Client: The surface my minibinder covers is a patchwork of helices, strands and loops on a DUF1659 domain-containing protein from Bacillota.

The target sequence is: MSTYTLRRSCRLIDERKNKLDVEYFLIEEFSLKEQCKTYGIKVETRENGKLTDTCSVSDVSVKQDEAIYILEKMADYEVTAVTARDVIEDMAL

The starting binder, 84 residues long, is: MERKEIIRIILDFFEYINETEKKSQIRSSLEKFAEENPELMKAIGRSLPKSEIYLLRAYANIIALGDPEERKKAIERLKELLEE

In silico complex, binder last:
């Protein structure tokens, strides 16, 4: 069972004048591979109110503080769902 | 203006500001570049897919807010992701 907690959100206007709402969720779930609780990140992008893209990356860290740190940096950078996996991979390693 | 040219211009500018600008001035230099090059900004919107536009936005923010190591990695990663 996975728990999703909204931690940050941001609003921006893209170059095509679309209003984007981006939400960043902490994922908490038990990892069978790690045999412990792990933390992931989910990003949802809404364009003009419509959910257009989503990205979920499980098992970003076994430490909640590390996952939250990455999540907060992503929000500061205004990372959208379409680029979230690339950014998470760069930041987690 | 074609995608390849757009990408090259942006990457050359990112490398330039990373090599020459103080951290406190990078954000304003990015904003000034966009303001001074309205036709490039239009070409980005017309010629690049949404995923690449958002990628450039995210990594520009990493360059503006990150430390020197983060900026260097961001520029290198952009080159890899926006392949020829």
């Amino acid at each position: 069972m996975s728990t999703y907690t909204l931690r940050r959100s941001c609003r921006l206007i893209d170059e095509r004048k679309n209003k984007l709402d981006v939400e960043y969720f902490l994922i908490e779930e038990f990892s069978l591979k790690e045999q412990c609780k792990t933390y992931g990140i989910k990003v949802e992008t809404r364009e003009n109110g419509k959910l257009t893209d989503t990205c979920s990356v499980s098992d970003v860290s076994v430490k909640q503080d590390e996952a939250i740190y990455i999540l907060e940096k992503m929000a500061d950078y205004e990372v959208t769902a379409v680029t979230a996996r690339d950014v998470i991979e760069d930041m987690a390693l | 203006m074609e995608r390849k040219e757009i990408i090259r211009i942006i990457l050359d500018f990112f490398e330039y500001i990373n090599e020459t600008e103080k951290k406190s001035q990078i954000r304003s230099s990015l904003e000034k570049f966009a303001e001074e090059n309205p036709e490039l900004m239009k070409a980005i919107g017309r010629s690049l897919p949404k995923s690449e536009i958002y990628l450039l936005r995210a990594y520009a923010n990493i360059i503006a807010l990150g430390d020197p190591e983060e900026r260097k990695k961001a520029i290198e990663r952009l080159k890899e992701l926006l392949e020829e």

Consultant: That surface mixes acidic side chains with hydrophobic ones, and the binder meets it mainly through its fourth and fifth helices. Every structure and binding outcome here is a computer prediction, not a measurement.

Client: Is the binder's Tyr54→His mutation predicted to strengthen or weaken binding?

Consultant: Predicted to strengthen it, so this candidate becomes the running best. On the fourth helix, Tyr54 hydrogen-bonds to the target's Asp14 and rests against Leu20, Thr80 and Val82. The smaller histidine concentrates on Thr80, forming a hydrogen bond there. That bond may help, but with so much contact lost, the gain is not fully explained.

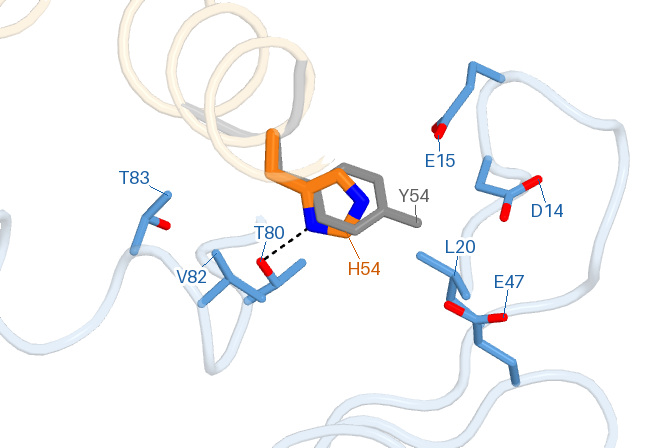
Tyr54→His near the target's Asp14, Leu20, Thr80 and Val82, with the old side chain gray, the new one orange and target residues blue. These views use one predicted model apiece and draw its polar contacts as dashes; the text counts only contacts that most of the models share.

Client: Is predicted binding enhanced by Ile62→Trp?

Consultant: No, diminished, so isoleucine stays. Ile62, also on the fourth helix, lies against the target's Tyr77. Tryptophan reaches Asp90 and Met91 as well, but the binder's Ala58 loses touch with the target's Val79. The bulky ring may disturb how the helix sits.

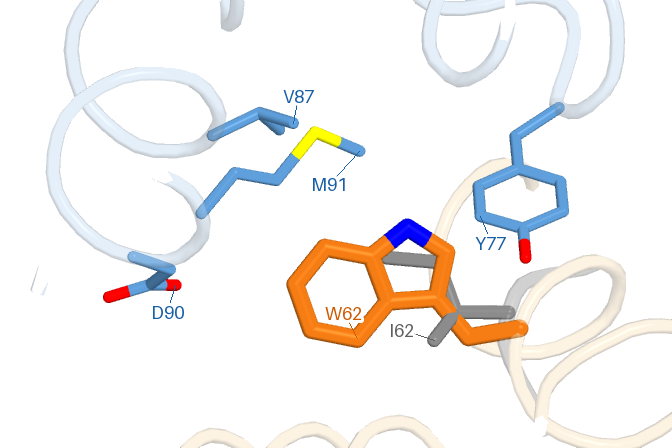
Ile62→Trp with the target's Tyr77, Val87, Asp90 and Met91.

Client: If the running best acquires Ser51→Arg, which way would predicted binding move?

Consultant: Upward, most likely, and Arg51 carries forward. Early in the fourth helix, serine only grazes the target's Val82 and Thr83. Arginine has the length and positive charge to form a salt bridge with the target's Asp86, which plausibly accounts for the gain.

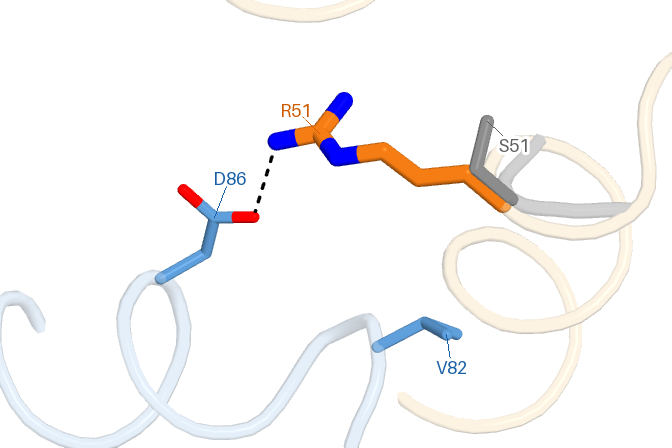
Ser51→Arg with the target's Val82 and Asp86.

Client: Should Arg51→His together with Ala58→Ile go into the affinity-maturation round?

Consultant: No; the pair is predicted to undermine binding severely, and the candidate has no reliable bound structure. Histidine, shorter and mostly neutral, would struggle to pair with the target's Asp86, while isoleucine adds bulk where alanine sits against the target's Val79. Either could be responsible.

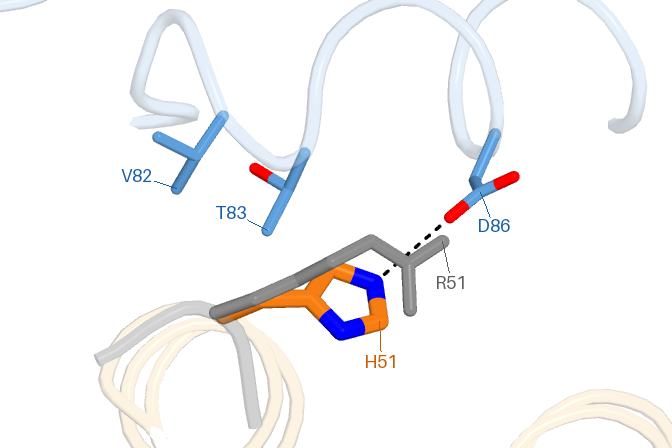
Arg51→His with the target's Val82, Thr83 and Asp86.

Client: Are Leu55→Ile and Arg77→Tyr together predicted to strengthen or weaken binding?

Consultant: Predicted to weaken it, so neither is kept. Position 55 touches the target's Thr83 either way. On the fifth helix, the binder's Arg77 forms salt bridges with the target's Asp86, Glu89 and Asp90, whereas tyrosine merely leans on the aspartates. Lost charge pairing is a plausible cause, though the mutations are not separated.

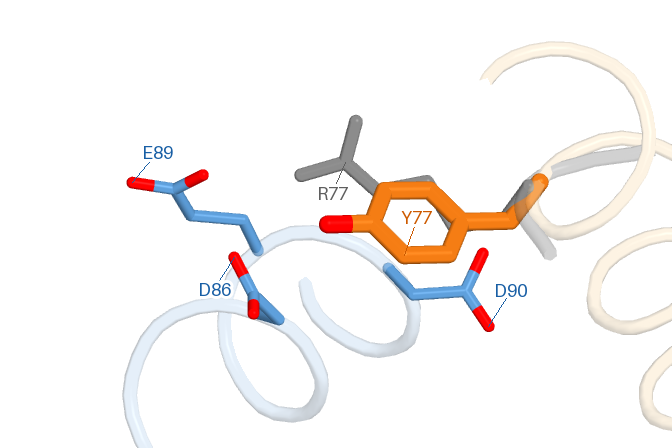
Arg77→Tyr with the target's Asp86, Glu89 and Asp90.

Client: Is modelled binding enhanced by Ile62→Leu?

Consultant: No, essentially unaltered, so Ile62 remains. Leucine is the same size and still covers the target's Tyr77. The binder's Glu70 gains contact with that tyrosine while its Ala58 and Tyr59 lose contacts, changes that may roughly cancel.

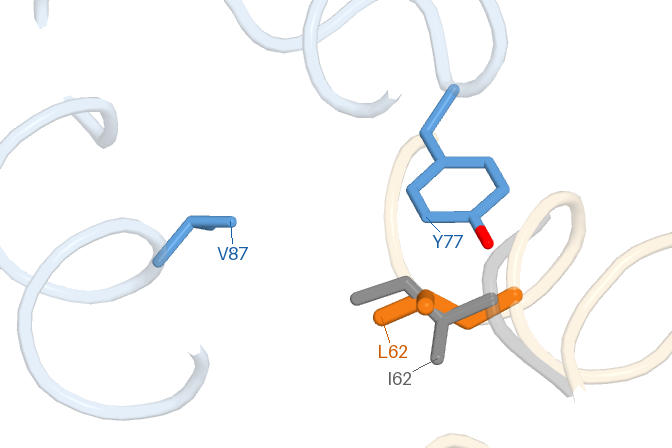
Ile62→Leu with the target's Tyr77 and Val87.

Client: Suppose the binder acquires Lys73→Tyr. Where would predicted binding go?

Consultant: Upward, most likely, making this the running best. On the fifth helix, lysine hydrogen-bonds to the backbone of the target's Asp90; tyrosine instead settles against the target's Leu93. Elsewhere, the binder's Ile53, Arg57 and Asn61 gain contacts with the target's Arg16, Glu15 and Glu78, respectively, while its Ala58 and Tyr59 lose some. The benefit could be local or come from that wider adjustment.

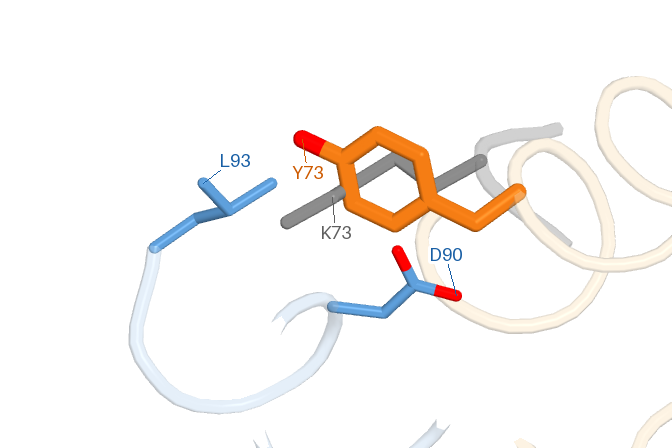
Lys73→Tyr with the target's Asp90 and Leu93.

Client: Does Tyr73→His belong in the affinity-maturation round?

Consultant: It is optional; predicted binding seems unaffected, and Tyr73 stays. Histidine makes no lasting contact with the target, and the binder's new contacts with Glu15 and Arg16 disappear too. That suggests neither those nor the packing on the target's Leu93 is essential.

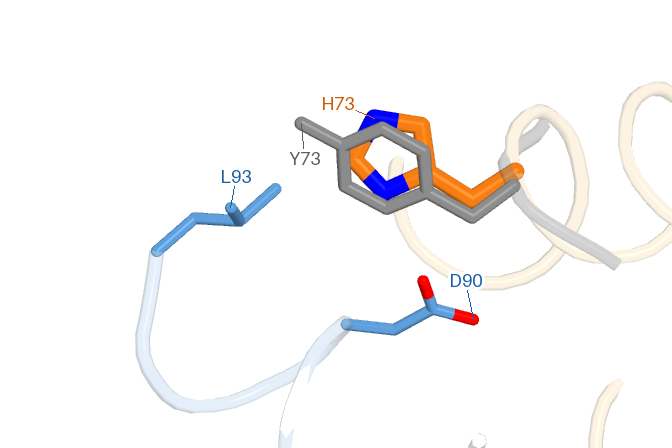
Tyr73→His with the target's Asp90 and Leu93.

Client: Is Ile63→Leu combined with Tyr73→Lys predicted to strengthen or weaken binding?

Consultant: Predicted to strengthen it, and both carry forward. The restored lysine lies against the target's Asp90 in place of Leu93. Position 63, on the fourth helix, has no steady target contact with either side chain. Yet Leu63 is all that distinguishes this candidate from the earlier running best with Arg51 and Lys73, so it probably contributes, perhaps through the binder's internal packing. The contacts do not show how.

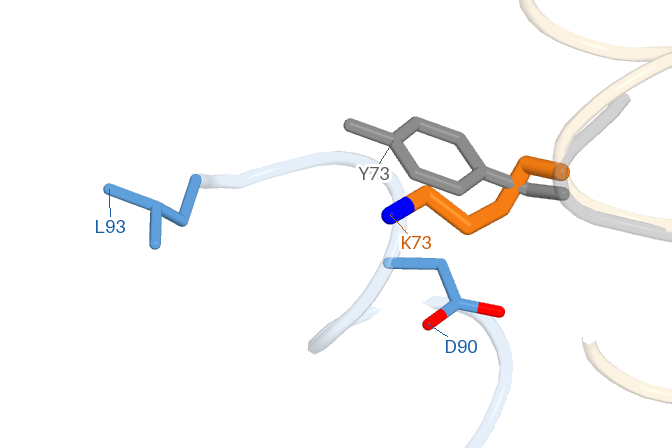
Tyr73→Lys with the target's Asp90 and Leu93.

Client: Does Ile62→Val enhance predicted binding?

Consultant: No, it is greatly diminished, and isoleucine stays. Valine still touches the target's Tyr77, but the binder's Glu70 stops packing against the target's Lys73 and Tyr77, and the binder's Lys73 leaves Asp90. Given the tryptophan and leucine results, this site seems to need a medium-sized side chain, with even one carbon fewer loosening the neighboring helix's fit.

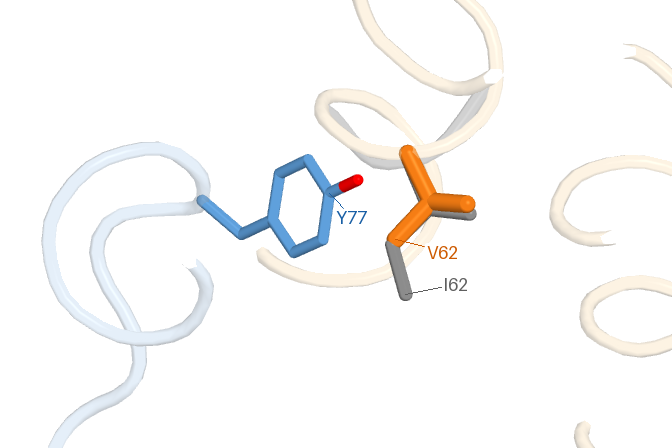
Ile62→Val with the target's Tyr77.

Client: If the running best takes on Lys50→Gly and Asp67→Asn, which way would modelled binding move?

Consultant: Downward, most likely, so both are set aside. The binder's Lys50 forms salt bridges with the target's Glu47 and Asp53 and touches Val82. Glycine loses all of that and tends to destabilize helices. Loop position 67 goes from no steady contact to brushing the target's Lys73. Losing the lysine is the likelier cause, though it is not isolated.

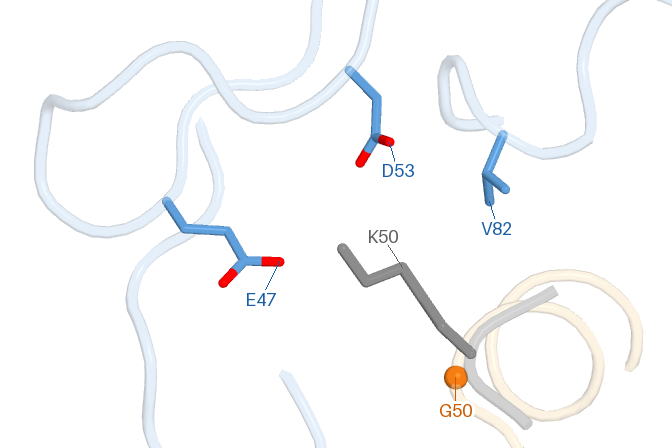
Lys50→Gly with the target's Glu47, Asp53 and Val82.

Client: Should Arg51→Ile go forward into affinity maturation?

Consultant: No; it is expected to undermine binding badly. The salt bridge to the target's Asp86 disappears, and isoleucine only skims Val82, Thr83 and Asp86. A branched hydrophobic group seems to offer little beside that carboxylate.

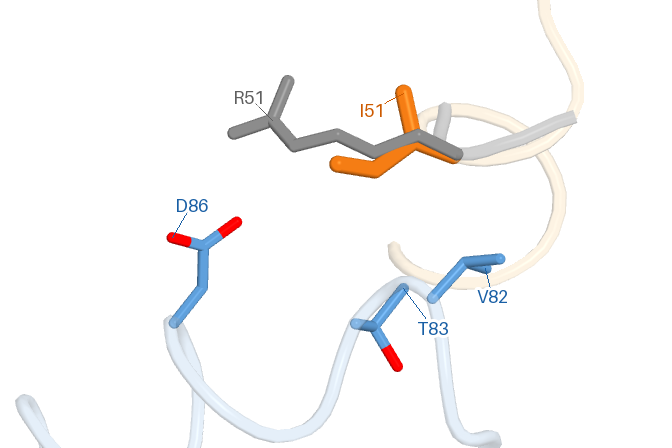
Arg51→Ile with the target's Val82, Thr83 and Asp86.

Client: Is His54→Tyr predicted to strengthen or weaken binding?

Consultant: Neither; predicted binding stays about the same, and histidine remains. Tyrosine trades the hydrogen bond to the target's Thr80 for one to Asp14 and regains Leu20, while other binder residues pick up contacts with Glu15 and Arg16. Histidine's earlier advantage apparently depends on the rest of the binder, and broader contact need not mean tighter binding.

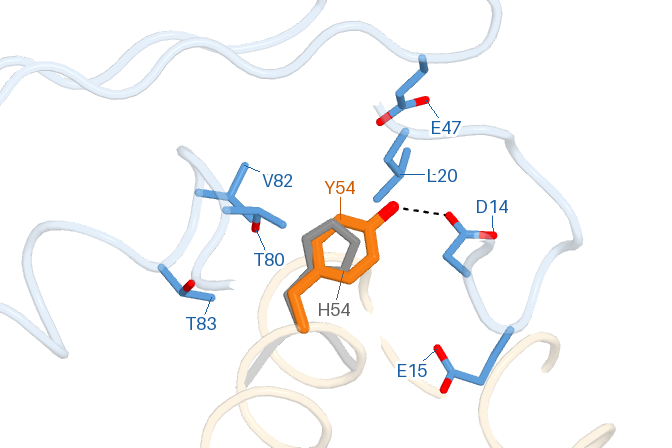
His54→Tyr with the target's Asp14, Leu20, Thr80 and Val82.

Client: Is computed binding enhanced by the binder's Arg77→Asp?

Consultant: No, sharply diminished, so arginine stays. Its salt bridge with the target's Asp90 gives way to two negative charges close together, and the binder's Asn61, Glu70 and Lys73 also lose contacts. Repulsion is the natural reading, and it fits the milder setback in the candidate with neutral tyrosine here.

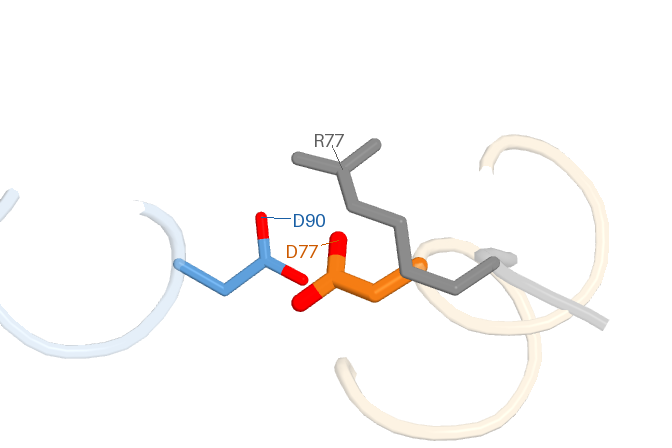
Arg77→Asp with the target's Asp90.

Client: With Arg57→Met and Glu70→Arg added to the running best, where would predicted binding head?

Consultant: Steeply downward, most likely, with no dependable bound structure, so neither is kept. The binder's Arg57 rests on the target's Leu12, hydrogen-bonds to the backbone of Ile13 and pairs with Glu78; methionine cannot reproduce those polar contacts. The binder's Glu70 pairs with the target's Lys73 and hydrogen-bonds to Tyr77, so arginine there would face a like charge. Either mutation might suffice.

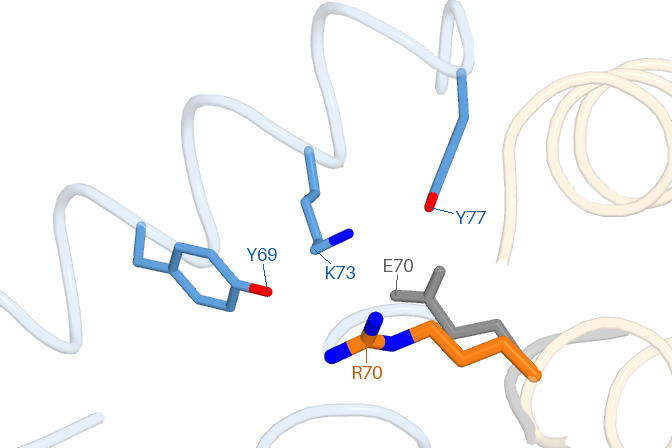
Glu70→Arg, laid onto the earlier design's pose, with the target's Tyr69, Lys73 and Tyr77.

Client: Is Arg51→Ser one for the affinity-maturation round?

Consultant: No; it seems to undermine predicted binding, though less than isoleucine does. Serine again only brushes the target's Val82 and Thr83. Both replacements lose the salt bridge to Asp86, supporting its value, and a small polar group may simply be easier to accommodate there.

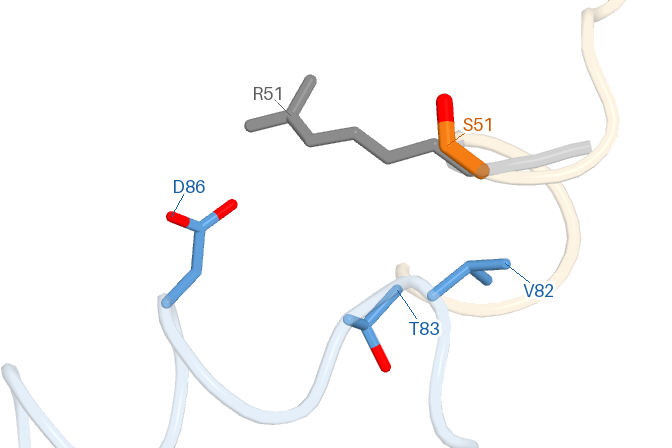
Arg51→Ser with the target's Val82, Thr83 and Asp86.

Client: Is the pairing of Arg57→Glu and Ala58→Ile predicted to strengthen or weaken binding?

Consultant: Predicted to weaken it greatly, so the running best stands. Glutamate loses arginine's hold on the target's Leu12, Ile13 and Glu78 and just grazes Thr83. Isoleucine packs against the target's Val79 and Val87, where alanine makes only slight contact with Tyr77 and Val79. Charge reversal near Glu78 is a plausible culprit, but both candidates carrying Ile58 fare badly, so crowding may matter too.

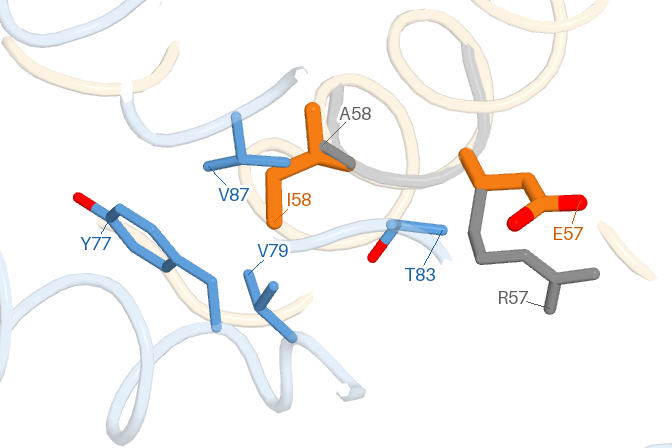
Arg57→Glu and Ala58→Ile, with the old binder laid onto the new pose, beside the target's Tyr77, Val79, Thr83 and Val87.

Client: Does Asn61→Asp enhance modelled binding?

Consultant: No, it is heavily diminished, with no trustworthy bound structure, so asparagine stays. On the fourth helix, Asn61 lies against the target's Tyr77 and hydrogen-bonds to its backbone and to Glu78. Aspartate has nearly the same shape but cannot donate those bonds, and it would bring negative charge next to Glu78, which probably explains the loss.

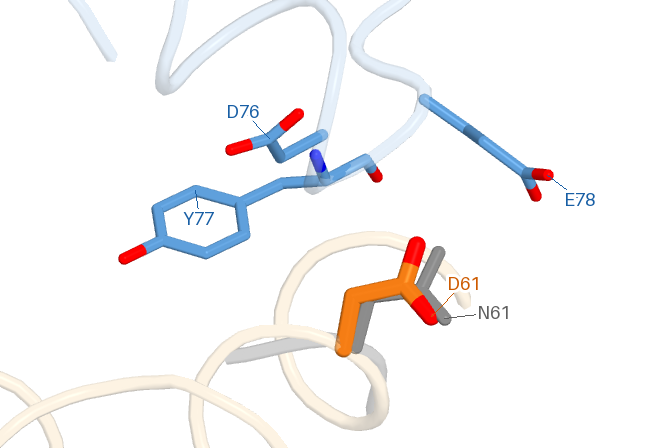
Asn61→Asp, laid onto the earlier design's pose, with the target's Asp76, Tyr77 and Glu78.

Client: Which design comes out best overall?

Consultant: The one carrying Ser51→Arg, Tyr54→His and Ile63→Leu, with position 73 back at lysine. It is predicted to bind far better than the starting design, and its interface is modelled with confidence.

Its sequence is: MERKEIIRIILDFFEYINETEKKSQIRSSLEKFAEENPELMKAIGRSLPKREIHLLRAYANILALGDPEERKKAIERLKELLEE

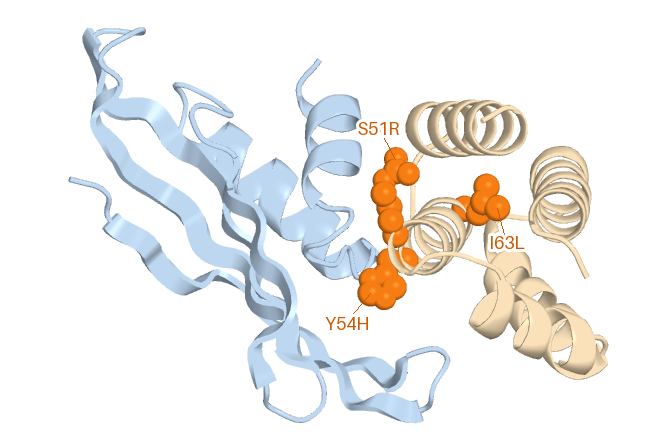
The whole final complex, with the target pale blue, the binder pale orange and side chains that differ from the start as orange spheres.

Client: What does this target want from a binder?

Consultant: The predictions favor long, positive side chains facing its acidic residues. The clearest cases are the binder's Arg51 at the target's Asp86 and its Arg77 at Asp90. Lys50 at Glu47 and Asp53, and Arg57 at Glu78, look valuable too, though the evidence comes from paired mutations. The same caveat applies to the binder's Glu70, which complements the target's Lys73.

Around the target's Tyr77, they favor a neutral hydrogen-bond donor at binder position 61 and a medium-sized hydrophobic side chain, isoleucine or leucine, at 62. Position 54 accepts histidine or tyrosine, 73 tolerates several side chains, and leucine seems helpful at 63 without steadily touching the target.

They argue against negative charge at 61 or 77, and probably at 57, against giving up arginine at 51, and against valine or tryptophan at 62. Added bulk at 58 remains suspect.